# Fitting a nanobody to a Flavobacteriales arsenate reductase

A phenylalanine on a helix near the end of this Flavobacteriales arsenate reductase offers a binder a broad nonpolar ring, right beside a charged arginine. The binder here is a nanobody. All structures are computer models, and the effects on binding are predictions drawn from them, not measurements.

Target sequence: MIKVLHNNACSKSRAILEHLDENNVHFEIIDFIENPLSETELRTVVKKLNTDVKDLIRKNDPLFREKYCDKEYTEDEWIKILLESPSLMQRPILIKGSVAMIGRPIENVRFFIEK

Starting nanobody: QVQLVESGGGLVQPGGSLRLSCAASGFTSSYRVMNWVRQPPGKGLEWVSGILVNNGLTTYADSVEGRFTIIRDNDKKMVYLQMTSLKTEDTAVYYCAKDNYDSDDDSEYGYLGWSEGQGTQVTVSS

The two are predicted to dock like this:
């Protein structure tokens, strides 16, 4: 079972859903914009990605450029920022059991669907 | 500026083994995947195998699964392709390639930053 952290406003996030559908992959959509993640859920996603939280930030987003790009923040501070402003989180994110990956570029989806 | 350098190719008989190496230098940006791709004589590029850098999850083309193993060494910044049970169909120039960490816009490409070198030739022949 694959879970997809999805933002419907994002073309790359929509493309992942189409790709999974075309390959007959069973998946669940998690719209984290309309239904924001709890702190516990977000920290679980970060652990499954095995990445620094700051590397999950969309650095081309105007909010990032205006408020955050010239400052340093701790991991806990980045978590708080993402909880307040979910659109700053990179998407889509694919989750399969204990591991997760960013679904960009779309070719990397093969790690979760090809067996 | 990222540079990827392949080595370890050679001439082997069918059923033989080789281990290819990919040395990465000049990393200034993050990436999430390292791949091996190959170009058989007179054909286009063919994806062989990939590894997720952060967690070590691997995947393989059907034609090599069970015979090839992709391995990472984070301390040495190396990726290897251990090839066994080689067949004449495996003859190709082998390249390592990284993905770029994708941005928000649609201009990102999948295999950007693959080796600028000539790759490493593997020839499987009696």
């Amino acid at each position: 079972m694959i879970k997809v952290l999805h933002n419907n406003a994002c073309s790359k996030s929509r493309a992942i859903l189409e790709h999974l559908d075309e390959n007959n992959v069973h998946f669940e959509i998690i719209d984290f914009i309309e239904n924001p993640l709890s702190e516990t859920e977000l920290r679980t996603v970060v652990k499954k990605l095995n990445t620094d939280v700051k590397d999950l930030i969309r650095k081309n987003d105007p909010l990032f450029r205006e408020k955050y790009c010239d400052k340093e923040y701790t991991e806990d501070e980045w978590i708080k920022i993402l909880l307040e402003s979910p659109s700053l989180m990179q998407r889509p994110i694919l989750i399969k059991g204990s591991v997760a990956m960013i679904g960009r570029p779309i070719e990397n989806v093969r790690f979760f669907i090809e067996k | 500026q990222v540079q990827l350098v392949e080595s370890g190719g050679g001439l082997v008989q069918p059923g033989g083994s080789l281990r290819l190496s990919c040395a990465a230098s000049g990393f200034t940006s993050s990436y999430r995947v390292m791949n091996w791709v190959r170009q058989p004589p007179g054909k286009g590029l063919e994806w062989v195998s990939g590894i997720l850098v952060n967690n070590g999850l691997t995947t393989y083309a059907d034609s090599v699964e069970g015979r090839f193993t992709i391995i990472r060494d984070n301390d040495k910044k190396m990726v290897y392709l251990q090839m066994t049970s080689l067949k004449t169909e495996d003859t190709a120039v082998y390249y390592c390639a990284k993905d770029n960490y994708d941005s928000d816009d649609d201009s990102e490409y999948g295999y950007l930053g693959w080796s600028e070198g000539q790759g490493t030739q593997v020839t499987v022949s009696s």

Numbering runs sequentially along each chain, not by an antibody scheme. Residues belong to the nanobody unless labelled as the target's.

Initially, Val33, Leu52, Leu57 and Thr59 surround target Phe111, while Trp47 lies against target Arg110. Each mutant is built on and compared with the reference, the best design so far.

## Y109N and Y111F

Q: What follows from replacing two tyrosines through Y109N and Y111F?

A: The mutant ranks about level, so the reference stays. Lacking a hydroxyl, Phe111 loses tyrosine's hydrogen bond to target Arg110 and only grazes target Glu107. Position 109, previously without steady contact, brushes target Lys12. The pose shifts, and a new salt bridge from Asp106 to target Arg58 may compensate.

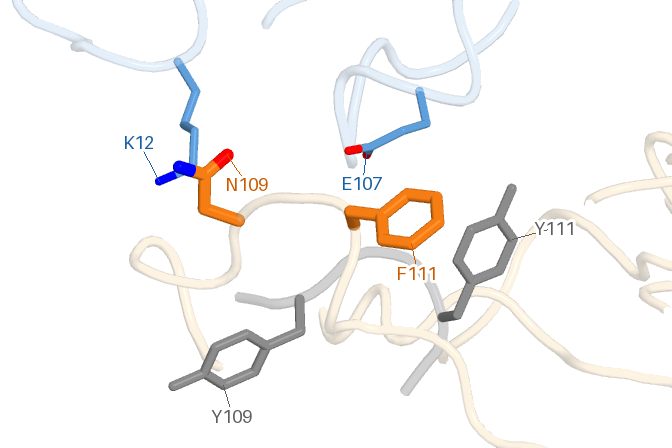
Y111F and Y109N near target Lys12 and Glu107, with the old binder laid onto the new pose, old side chains gray, new ones orange and target residues blue. Dashes in these pictures mark polar contacts in a single prediction; the discussion ignores those that don't recur across predictions.

## N55F and T59F

Q: How do two added rings, N55F and T59F, fare?

A: The calculation strongly disfavors them, and they are dropped. Asn55 skims target Val99 and Ala100 in the reference, and Thr59 rests on target Arg110 and Phe111. The mutant cannot be placed reliably. Crowding is plausible, but neither mutation can be singled out.

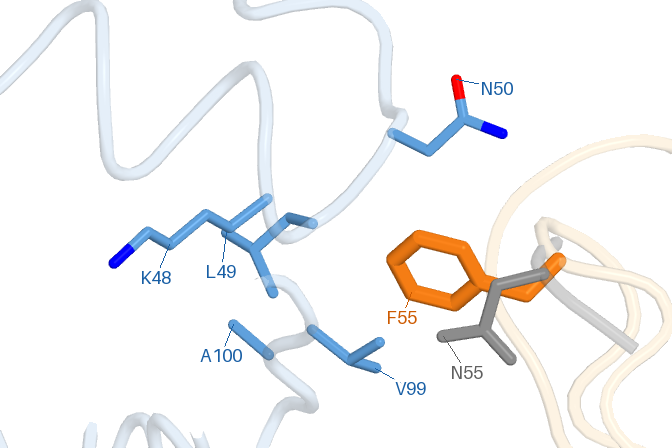
N55F beside target Lys48, Leu49, Asn50, Val99 and Ala100.

## R32Y, S103L and Y109H

Q: What do R32Y, S103L and Y109H do together?

A: They are predicted to boost binding, and all enter the reference. Where Ser103 made only glancing contacts, the Leu103 backbone hydrogen-bonds to target Gln90 and Arg104. Tyr32 gives up arginine's faint contact with target Ile102, and neither it nor His109 has a steady partner. The pose shifts, with Ser30 gaining hydrogen bonds to target Thr51 and Asp55, so the benefit may come from reseating the loops.

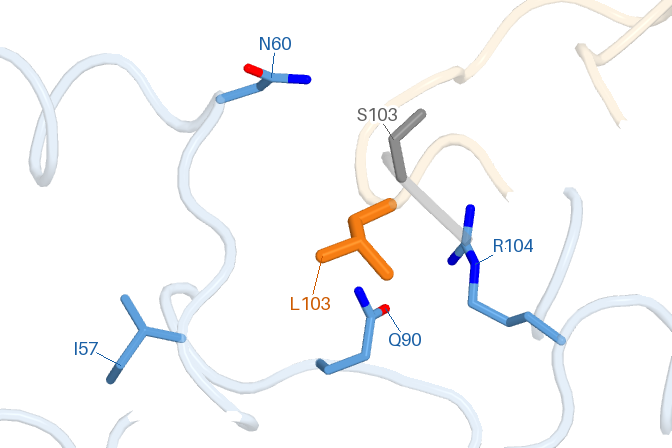
S103L among target Ile57, Asn60, Gln90 and Arg104.

## S30L and S107R

Q: Where does a mutant with S30L and S107R rank?

A: About even, and neither is kept. Nonpolar Leu30 forfeits serine's hydrogen bonds to target Thr51 and Asp55. Position 107 goes from brushing target Lys12 to a backbone hydrogen bond with it, possibly offsetting the loss.

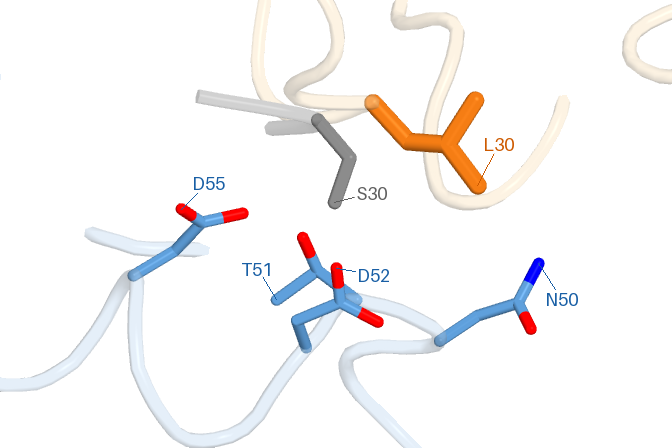
S30L near target Asn50, Thr51, Asp52 and Asp55.

## S30V, L57W and L112M

Q: What is the effect of S30V, L57W and L112M?

A: Predicted binding hardly moves, and the reference stands. Trp57 keeps leucine's contacts with target Phe111 and Phe112 and extends to target Lys96, Val99, Ala100 and Met101. Val30 loses serine's hydrogen bonds, while position 112 remains unengaged. Gains and losses may cancel.

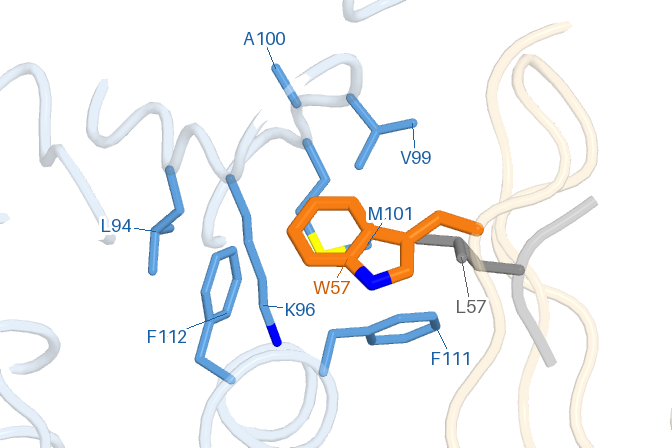
L57W with target Lys96, Val99, Met101, Phe111 and Phe112.

## Y31N

Q: What happens with Y31N alone?

A: The mutant is less likely to bind, by the model, and is discarded. Tyr31 lies against target Thr51, Met101 and Ile102 and hydrogen-bonds to that isoleucine's backbone. Asn31 scarcely reaches the isoleucine, and Ser30 loses its backbone bond to target Asp55. Asparagine seems too short and polar for this largely nonpolar patch.

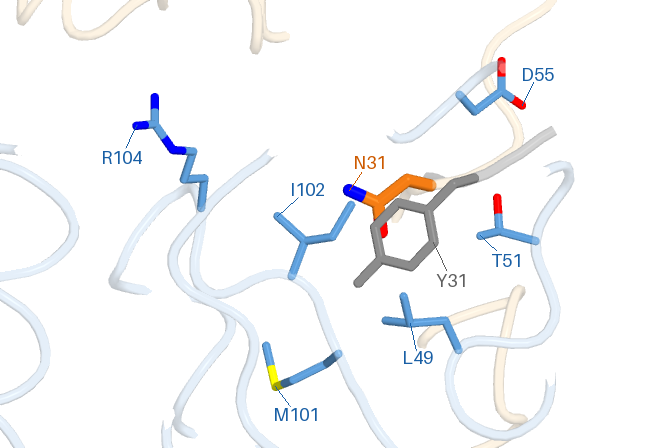
Y31N facing target Thr51, Asp55, Met101 and Ile102.

## L57F

Q: How does L57F compare with the reference?

A: It ranks lower, so leucine stays. Phe57 adds target Val99 to the existing contacts with target Phe111 and Phe112, but Tyr31 loses its packing against target Thr51. That loss may matter, though it also occurs harmlessly with S30L and S107R. Size alone is unconvincing too, since a mutant containing Trp57 holds level.

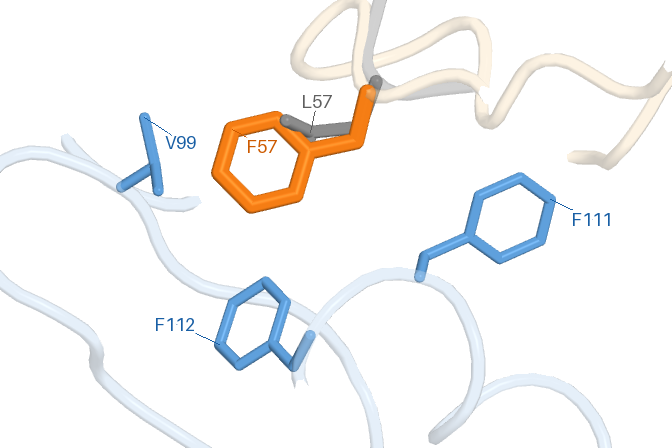
L57F against target Val99, Phe111 and Phe112.

## Y31L, L103I and D104G

Q: What comes of combining Y31L, L103I and D104G?

A: The trio underperforms in silico and is set aside. Of tyrosine's partners, Leu31 retains only target Thr51. Ile103 packs against target Gln90 and Ile102 but loses the backbone bond to target Arg104. Gly104 trades contact with target Asn60 for a backbone bond to target Lys59. Losing Tyr31 is a plausible cause, though not isolated here.

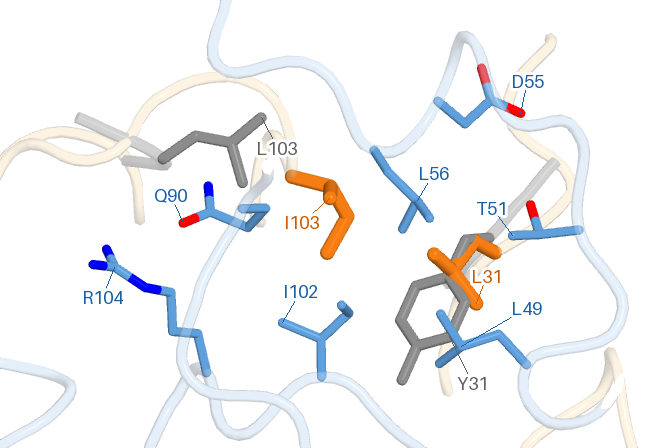
Y31L and L103I near target Thr51, Gln90, Ile102 and Arg104.

## S29T

Q: Does the extra methyl of S29T matter?

A: The calculation is indifferent, and serine remains. Ser29 hydrogen-bonds to target Asp55, whereas Thr29 merely brushes it, suggesting that this bond contributes little.

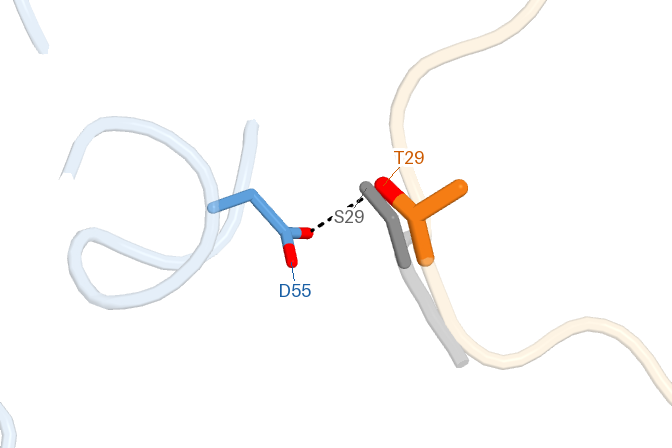
S29T beside target Asp55.

## D102W

Q: How does D102W, exchanging a charge for a ring, perform?

A: It roughly ties in silico and is not adopted. Asp102 has no steady partner, while Trp102 leans on target Asp55. Tyr101 gains packing with target Ile102, but Leu103 loses its backbone bond to target Gln90, perhaps an even exchange.

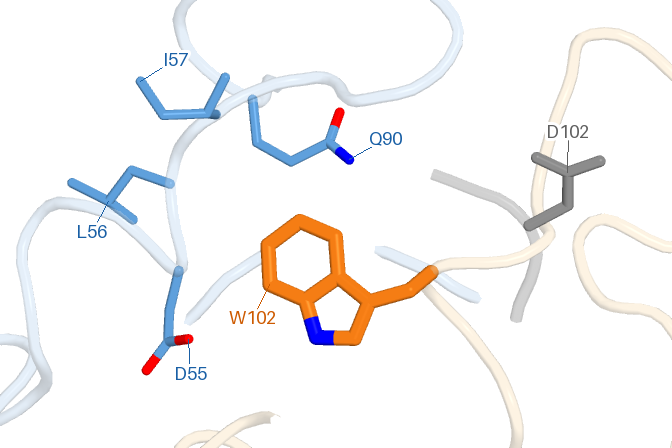
D102W near target Asp55, Leu56, Ile57 and Gln90, with the old binder laid onto the new pose.

## S29E, Y31N and L103E

Q: What does the model make of S29E, Y31N and L103E?

A: They are predicted to diminish binding greatly, and none is kept. Asn31 holds only target Thr51, and Glu103 loses the backbone bonds to target Gln90 and Arg104. Glu29 sits against target Asp55 without serine's hydrogen bond, so repulsion between like charges may compound the loss of tyrosine.

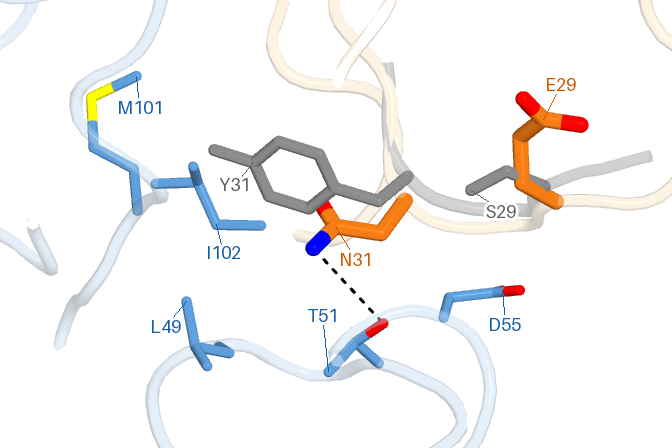
Y31N and S29E with target Thr51, Asp55, Met101 and Ile102.

## T59S and D102N

Q: What results from T59S and D102N?

A: The ranking is essentially unchanged, and so the reference holds. Ser59 meets target Arg110 and Phe111 as threonine does. Unlike the unengaged aspartate, Asn102 hydrogen-bonds to target Gln90 and the backbone of target Ile57. Possibly balancing this, Leu52 loses its packing with target Phe111, and Leu103 its bond to target Gln90.

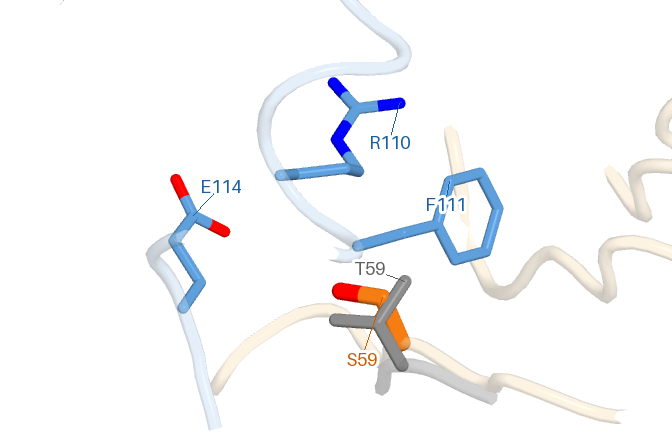
T59S beside target Arg110, Phe111 and Glu114.

## Y31N and V33P

Q: How does Y31N fare when paired with V33P?

A: This mutant ranks far lower and is rejected. No dependable pose emerges, so the fate of the old contacts is unknown. Val33 normally rests on target Phe111. Proline, lacking a backbone NH, may distort that strand and add to the cost of removing Tyr31.

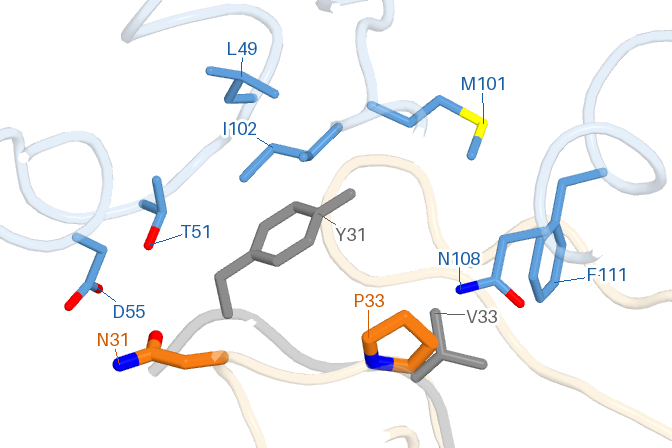
Y31N and V33P laid onto the reference's pose, near target Thr51, Met101, Ile102, Asn108 and Phe111.

## S30N

Q: What does the polar swap S30N do?

A: By the model, binding is about as likely as before, and Ser30 stays. Asn30 preserves the backbone bond to target Asp55, while its side chain bonds to target Asp52 instead of target Thr51 and Asp55. This acidic edge seems to accept either arrangement.

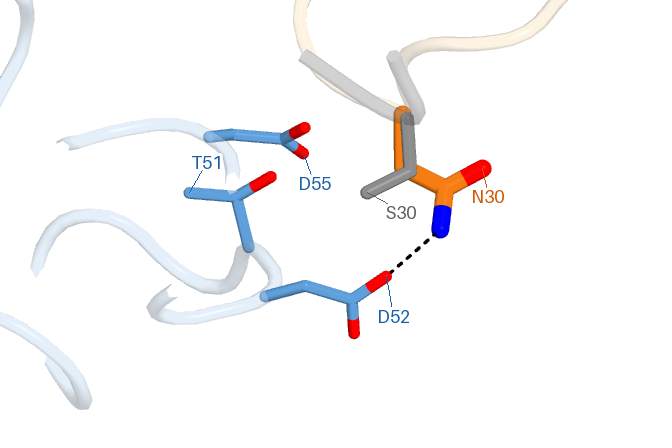
S30N among target Thr51, Asp52 and Asp55.

## L103S and L112E

Q: What happens when L103S restores serine alongside L112E?

A: The pair outperforms the reference in silico, and both carry forward. Ser103 loses the backbone bond to target Gln90 but keeps the one to target Arg104. Tyr101 gains packing with target Gln90 and Ile102 and a hydrogen bond to the backbone of target Asp55. A smaller neighbor may let it settle. Position 112 has no steady contact before or after, but its new charge could also contribute.

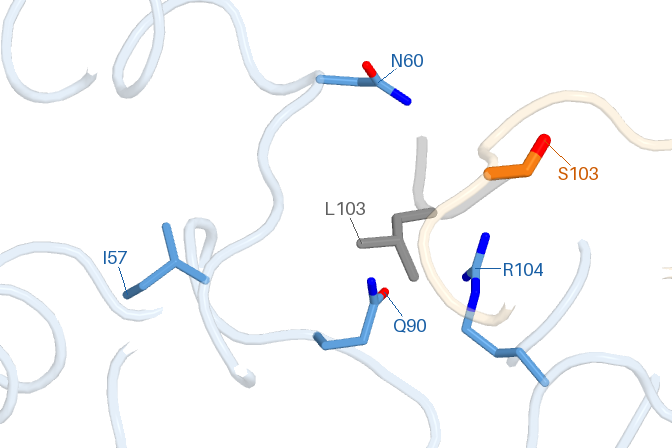
L103S with target Ile57, Asn60, Gln90 and Arg104.

## G110H

Q: What comes of adding a side chain with G110H?

A: The calculation favors it, and it joins the reference. Gly110 hardly reaches target Pro105, whereas His110 packs against it. Aromatic rings often pair well with proline, which probably explains the gain.

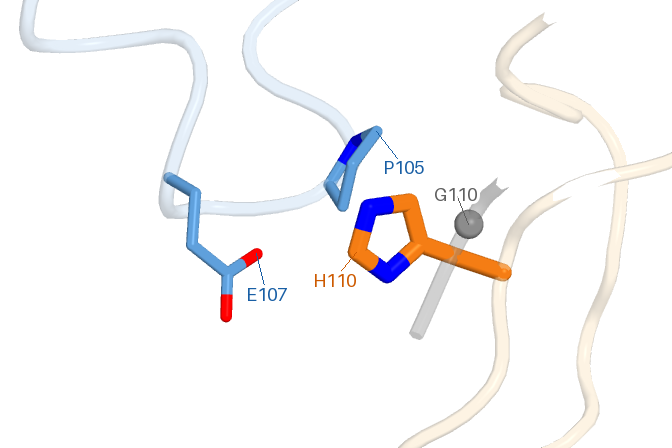
G110H near target Pro105 and Glu107.

## What this target wants

The best design carries R32Y, Y109H, G110H and L112E. It ranks far higher than the start, with a confidently predicted interface.

Final nanobody: QVQLVESGGGLVQPGGSLRLSCAASGFTSSYYVMNWVRQPPGKGLEWVSGILVNNGLTTYADSVEGRFTIIRDNDKKMVYLQMTSLKTEDTAVYYCAKDNYDSDDDSEHHYEGWSEGQGTQVTVSS

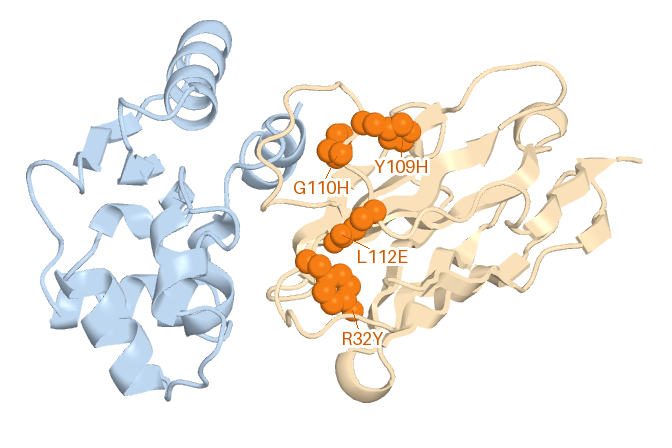
The final complex, with the target pale blue, the binder pale orange and side chains that differ from the start as orange spheres.

The predictions favor keeping the compact side chains of Val33, Leu52, Leu57 and Thr59 around target Phe111, with Trp47 against target Arg110. Single mutations support two rings: Tyr31, which covers target Thr51, Met101 and Ile102, and His110 on target Pro105.

Polar contacts complete the modelled interface. Ser29 and Ser30 bond to target Asp55, though both positions tolerate some change. Tyr101 packs against target Gln90, Ile102 and Arg104, and Ser103 holds that arginine through its backbone. Acidic Glu65, Asp104 and Asp106 pair with target Lys115, Arg104 and Lys12, respectively.

The calculations disfavor shrinking Tyr31 or placing phenylalanine at 57. On weaker evidence from combined mutations, they also caution against proline at 33, paired phenylalanines at 55 and 59, and an acid facing target Asp55.